User: My target is a non-specific serine/threonine protein kinase, possibly just one domain of it: MLGKLKDMFGSMKPSGASQSGGATRRSRVNLQRRFTLVALTGQGSMSRVHRAVDNQTGRVVCLKIQIPEKNEAAAARSAKTTRPPEGEISSQVIHPHVVKTFDYGQSTKGEHFLSMEFIEGVSLRYVRESHSANLGEKLELLAQAAEGLAAVHAHGFIHHDIGPQNFLVDRDQRVKLIDFGLAVPNTPLFNRPGNRTGTLQYMAPELIRREATDERLDIFSFGALAFELLTDRLPYDAGHNNSMAMLLQRINTDPLDPAVANPRLPSELTDLMRKLIARRKADRWPSMANLAEAFRSITVGAAV

My starting design is a 76-residue minibinder: MDFRVNAIRFKSGKLHVAVEVPEEDAEEALEKLRKRYGKEKVRVLDSRGGNKIFQLYVDSDDPDEIIEEVKKLLES

Backbone model:
Amino acid sequence: MLGKLKDMFGSMKPSGASQSGGATRRSRVNLQRRFTLVALTGQGSMSRVHRAVDNQTGRVVCLKIQIPEKNEAAAARSAKTTRPPEGEISSQVIHPHVVKTFDYGQSTKGEHFLSMEFIEGVSLRYVRESHSANLGEKLELLAQAAEGLAAVHAHGFIHHDIGPQNFLVDRDQRVKLIDFGLAVPNTPLFNRPGNRTGTLQYMAPELIRREATDERLDIFSFGALAFELLTDRLPYDAGHNNSMAMLLQRINTDPLDPAVANPRLPSELTDLMRKLIARRKADRWPSMANLAEAFRSITVGAAV
Amino acid sequence: MDFRVNAIRFKSGKLHVAVEVPEEDAEEALEKLRKRYGKEKVRVLDSRGGNKIFQLYVDSDDPDEIIEEVKKLLES
């Protein structure tokens, strides 16, 4: 018997969403009344992700619940670099290749919640590991992913966690960027030295060096994702997931050359890949805005 | 058990069905899948995190039928 799910289907009480004194998004929500949880689909130390039904709309949704910080000292340190809640960021980015946010707020228990479209699909990680796509299909997936990230940057945000697990591919081969849990406004406050966040395998060198950042940190991470999808290798992977070795590689060496990693790739693609993963921001591809077109312009011959 | 079942087909051909289960349920799920579809039709993928992913090869034009069949199999 799955006791975890029984707690989710508790009492049926009216939600507190009707409270006066503020905008509708400021009212606390009784999550057990508002949502019927169907399955736990993801779990982290500070959040849980469910497939759920929104009882107000009858819609199947992806419901993310974030547990409030329990340690007062850690909470005080976090408050000094205040960033908007995830749902406040994600709801501002409306684009076909970015997951749609339906609602966000706080529960009656003080948890931040986020209701999003539920995407029936597989990650770009699955696409690579299953070897399910040819080169032309991979380039179109990368182009769509780039459009999604370009929309995030155009709305003034940095995602900070670009990697293959955060792009879903639905049955119509539509790509959607997900998980704004580490996203921040692209402002001097959030770009100052010392903000090191993200997934180590895809992390830009300037983050590791604790240098000032801008949206080009996401361009590097996207380049590492693309490199991996196209070559089955990471640009800085000595065959181990040793975090110290990966950090030292990132700051001390050049990336693996994409033409070496996969000699079958067209030279215009490997030239693009080198620009995406350039160690110095100044040498890196300058913007997500034109990257989708760059991928779609690559000539795919019969050789791949 | 908790699980997700998804399908994708690219122009290049085959229907790929991804079955994702928690690590603690992975051995049971793998046995059920291989018994139903055959060992050669079920590949274990290297996945990080708390879940295991199985690739199921089926020659079908109806992904929803396969997804529902797998759900019934795993719900026991």

How does it sit on the target?

Expert: On the binder's first strand, R4 rests against target T41, N6 hydrogen-bonds to the G121 backbone, and I8 meets V122 and V169. In the following loop, binder F10 lies among target V127, S132, A133, E137, L141 and Q173, while the neighbouring backbone hydrogen-bonds to Q173 and E137. Binder A18, L45 and I53 surround target Y126, and binder H16 and Q55 touch S132 and S130, respectively. All structures here are computed, and the binding outcomes are judged from them rather than measured.

User: With that as the reference, would F10I with R48Q be expected to raise or lower binding?

Expert: Lower it greatly, most likely. Isoleucine replaces the loop's aromatic ring with a smaller, branched group, while binder R48 only grazes target R125 and Q201 to begin with. Losing the ring is the likelier cause, but the mutant cannot be placed reliably and the two effects are not separated.

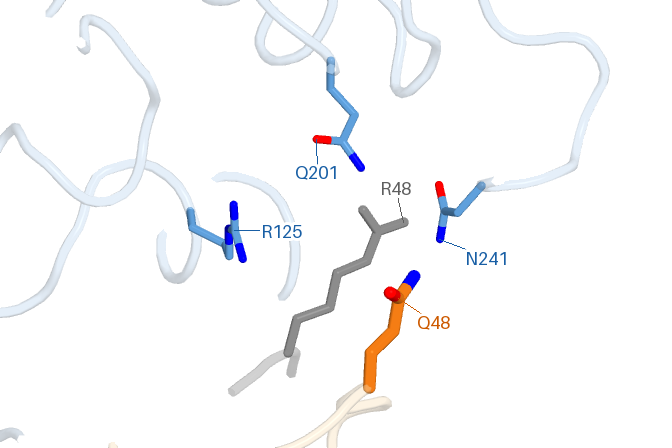
R48Q near target R125, Q201 and N241, overlaid on the reference pose, with the old side chain gray, the new one orange and target residues blue. Throughout, dashed lines are the polar contacts of just the one model drawn; the text follows the consensus of the predictions, so the two can differ.

User: Does F10R with A18M strengthen or weaken the complex?

Expert: It is predicted to weaken it severely. Arginine brings charge to a site lined partly by target V127 and L141, and methionine adds bulk on the second strand beside target Y126. Either could interfere, though no dependable pose emerges to show how.

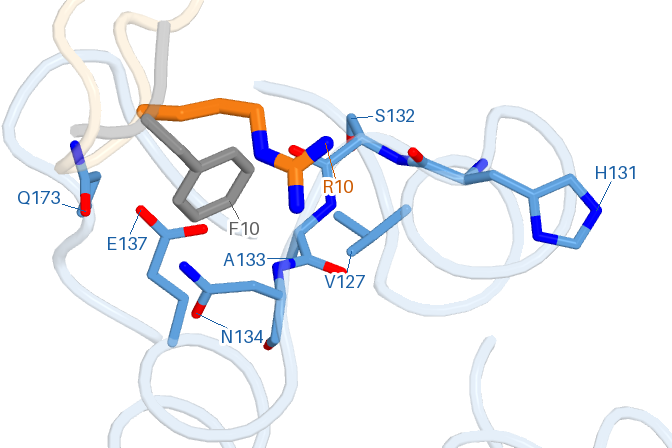
F10R overlaid on the reference pose, near target V127, S132, A133 and E137.

User: Does the mutant with I8H and H16V retain, exceed or fall short of the reference's binding?

Expert: It falls far short in the prediction. Histidine is more polar than isoleucine and may suit target V122 and V169 poorly, while valine may not reach target S132 as H16 does. With the pose uncertain, both ideas are inferences.

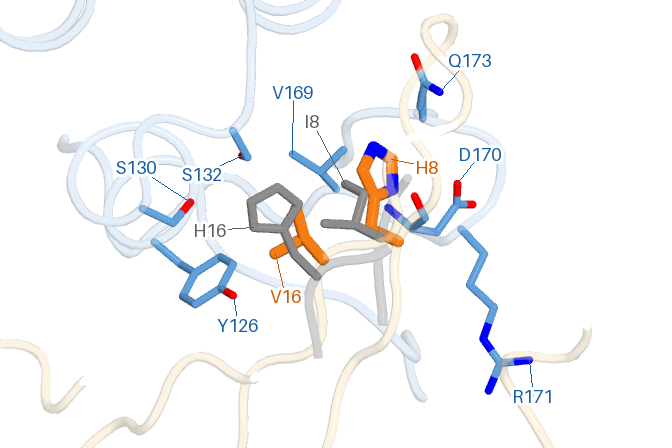
I8H and H16V overlaid on the reference pose, near target Y126, S132 and V169.

User: Help me understand how K11N with A18I affects recognition.

Expert: Predicted recognition suffers badly, with no convincing pose. Binder K11 bonds to target E137 through its backbone, which asparagine could also do. Branched isoleucine might crowd target Y126, or asparagine might reshape the loop. The starting design remains the reference.

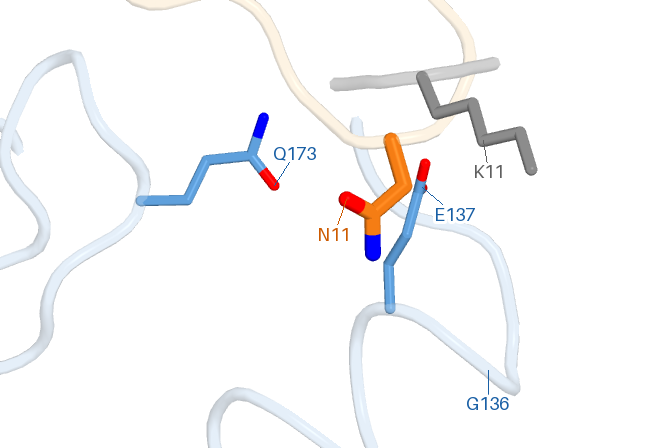
K11N overlaid on the reference pose, near target G136, E137 and Q173.

User: Is the effect of N6Q with H16T on affinity positive, negative or null?

Expert: About null, as computed. Binder Q6 keeps the bond to the target's G121 backbone and adds one to E120. Binder T16 trades contact with target S132 for a hydrogen bond to Y126. The new bonds may only repay the cost of displacing water, and neither mutation is kept.

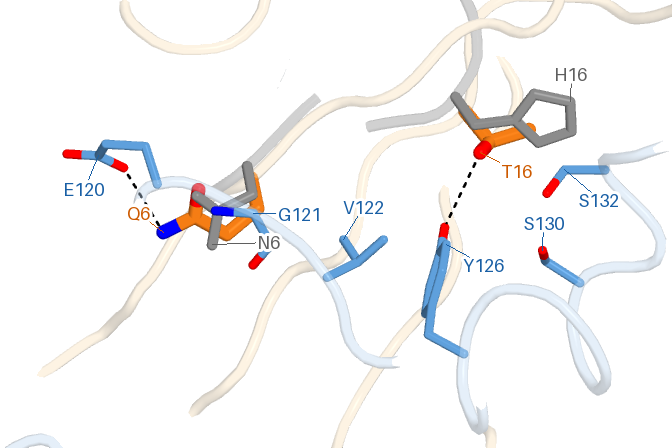
N6Q and H16T with target E120, G121, Y126 and S132.

User: Is the interaction likely to be reinforced by R9K with I67M?

Expert: No, it is likely left as is. Lysine preserves the loop's backbone bond to target Q173. On the second helix, binder I67 only skims target R171, and methionine stays similarly marginal beside E120 and R171. The reference stands.

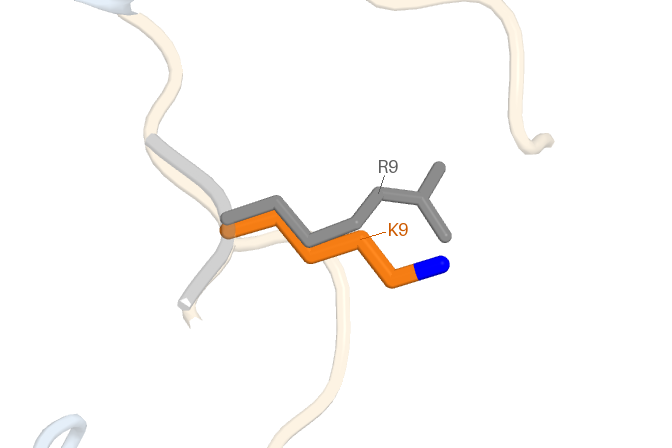
R9K, with no target residue close enough to draw.

User: Would A7Y be expected to raise or lower binding?

Expert: Raise it, most likely. Alanine on the first strand hardly reaches target R171, whereas tyrosine lies against it, plausibly because a broad ring suits arginine's flat charged group. Binder V17 also gains a backbone bond to target Y126, although I8 loses contact with target V169. This mutant becomes the reference.

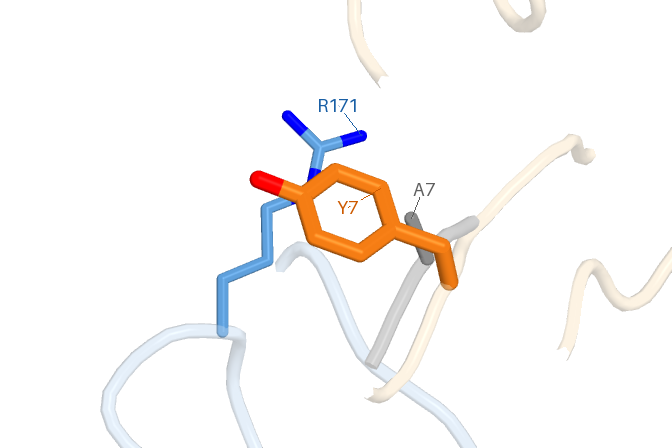
A7Y beside target R171.

User: Does V17I strengthen or weaken that complex?

Expert: It does neither appreciably in the model. This second-strand position loses its backbone bond to target Y126, and binder D2 loses a bond to the target's L40 backbone. The contacts do not explain why those losses cost so little. Valine stays.

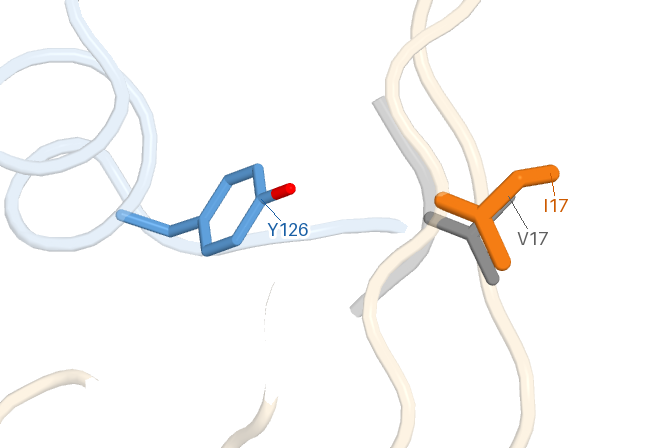
V17I beside target Y126.

User: Does K11P with Q55N retain, exceed or fall short of the reference's binding?

Expert: It is predicted to exceed it by a wide margin. On the fourth strand, the shorter N55 still touches target Y126 and S130 and adds a hydrogen bond to Y126. That tyrosine also gains contact with binder I8 and a bond to the A18 backbone.

Proline, lacking a backbone NH, gives up the bond to target E137 but may stiffen the loop usefully. Binder D2 loses its contacts with target L40, while a potential repulsion between binder K71 and target R51 disappears. Neither mutation can be credited alone, and both enter the reference.

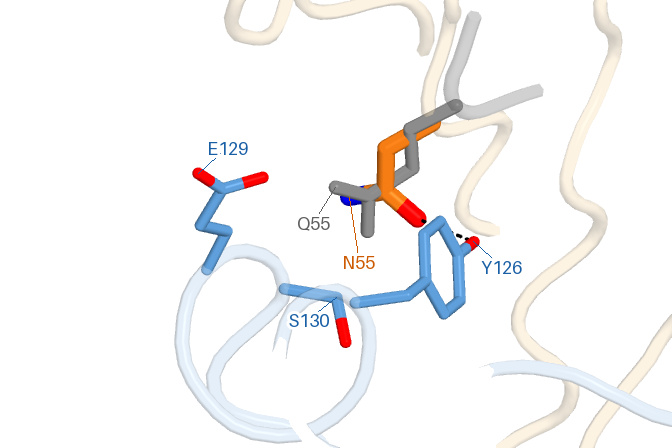
Q55N with target Y126, E129 and S130.

User: What does S12A with V17I do to recognition?

Expert: Recognition is expected to suffer. Binder S12 bonds to target E137 through both backbone and hydroxyl, and alanine keeps neither bond. Binder I17 retains the backbone bond to target Y126, though N55 no longer rests against that ring. V17I alone is neutral in the earlier reference, so serine's loss is the likelier cause. Neither is kept.

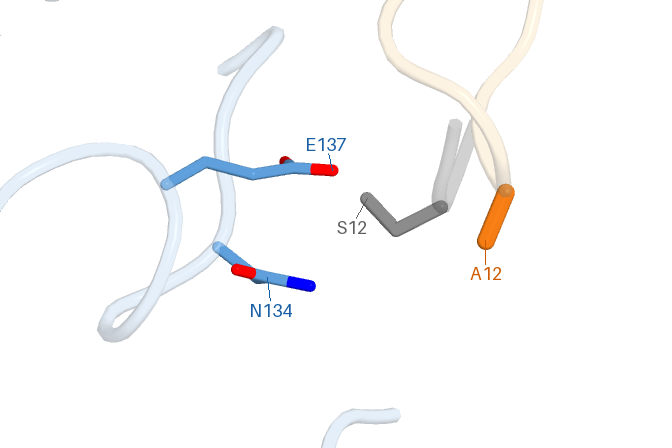
S12A with target N134 and E137.

User: Is the effect of F10A on affinity positive, negative or null?

Expert: Strongly negative, by prediction. Alanine leaves the ring's site by target V127 and L141 unfilled and merely brushes S132. The binder shifts, and although P11 now meets target E137, R9 and S12 lose their bonds to Q173 and E137. This suggests that the ring anchors the whole loop, and F10 stays.

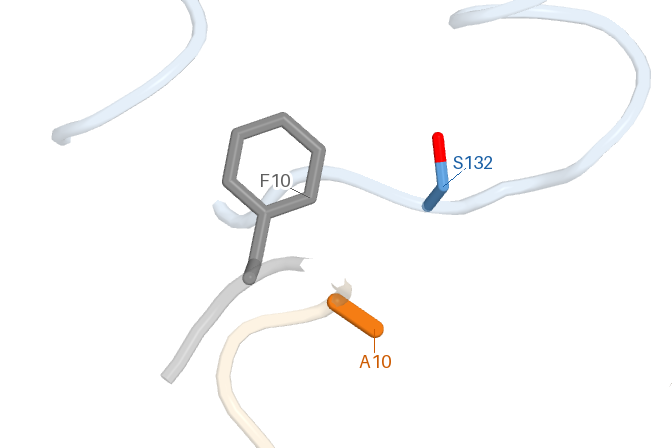
F10A near target S132, with the reference binder overlaid on the new pose.

User: Is A18Q likely to reinforce the interaction?

Expert: No, it likely changes little. Glutamine preserves the packing and backbone bond with target Y126 and reaches V122, but binder I53 loses contact with Y126. Gain and loss may cancel, and the reference keeps alanine.

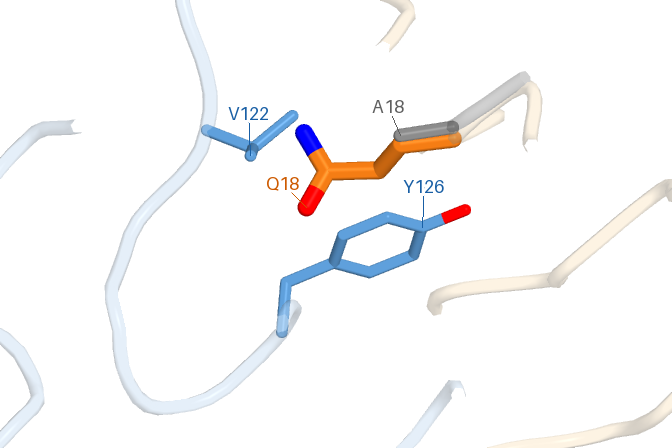
A18Q with target V122 and Y126.

User: Would F10T be expected to raise or lower binding?

Expert: Lower it sharply, most likely. Threonine makes no lasting contact in place of the ring's many. The pose moves, binder I8 leaves target Y126, and the loop's backbone bonds to Q173 and E137 break. Like alanine, threonine seems too small for the site, and it is dropped.

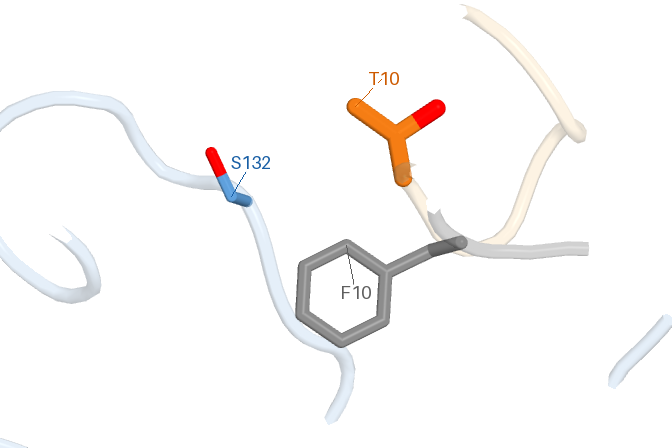
F10T near target S132, with the reference binder overlaid on the new pose.

User: Does N6R strengthen or weaken the complex?

Expert: Neither, as modelled. Arginine still lies against target G121 but loses the hydrogen bond to its backbone. Together with the mutant containing N6Q, this suggests a tolerant position. The reference is unchanged.

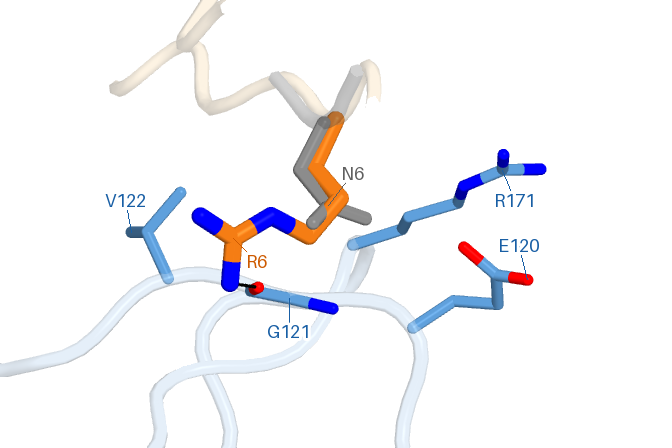
N6R with target E120, G121, V122 and R171.

User: Does F10Y with P11F retain, exceed or fall short of the reference's binding?

Expert: Its computed binding falls far short. Tyrosine hydrogen-bonds to target S132 but loses V127, L141 and Q173, as though its hydroxyl keeps the ring out of the nonpolar part of the site. Binder S12 loses its side-chain bond to target E137, and I8 leaves Y126. F11, like proline, scarcely meets E137, but a change in loop shape could contribute. Neither is kept.

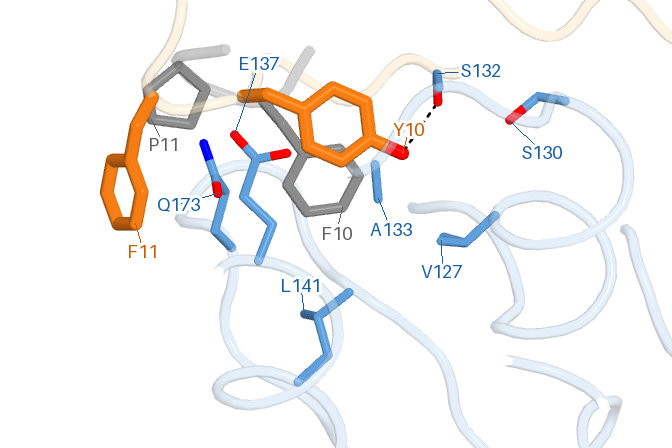
F10Y and P11F with target V127, S132, E137, L141 and Q173.

User: How does K14G with P63A affect recognition?

Expert: Predicted recognition improves. Neither position, one in a loop and one in the second helix, touches the target consistently before or after, so contacts do not explain the gain. Glycine might ease the turn, or alanine might suit the helix. Both are carried forward.

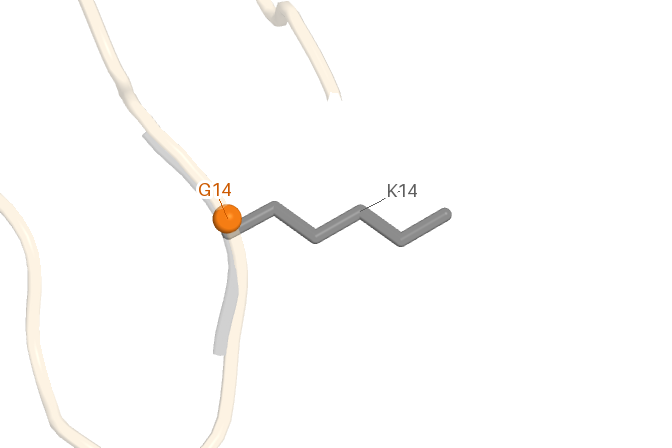
K14G, with no target residue close enough to draw.

User: Which design is best overall?

Expert: The one carrying A7Y, K11P, K14G, Q55N and P63A, which has a confidently modelled interface and is predicted to bind far better than the start. Its sequence is: MDFRVNYIRFPSGGLHVAVEVPEEDAEEALEKLRKRYGKEKVRVLDSRGGNKIFNLYVDSDDADEIIEEVKKLLES

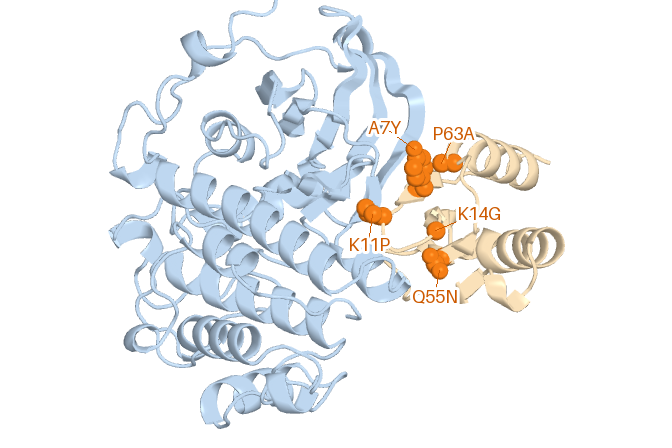
The final complex, with the target pale blue, the binder pale orange and side chains that differ from the start as orange spheres.

User: What does this target want from a binder?

Expert: The predictions favor phenylalanine at binder position 10, reaching target V127 and L141, flanked by the R9 backbone bonding to Q173 and a serine at 12 bonding to E137. They also favor enclosing target Y126 with nonpolar binder residues I8, A18, L45 and I53, plus hydrogen bonds from N55 and the backbone at 17 and 18. Tyrosine at binder position 7 suits target R171. P11 with N55, and G14 with A63, are supported only as pairs.

Binder positions 6 and 9 appear to tolerate the polar replacements tried, and 18 accepts glutamine, so an extra contact need not bring a gain. Above all, the predictions argue against small side chains at 10. On the less direct evidence of paired mutations, they also disfavor a charge, branched aliphatic group or added hydroxyl there, removing the hydroxyl at 12, and combining I8H with H16V or K11N with A18I.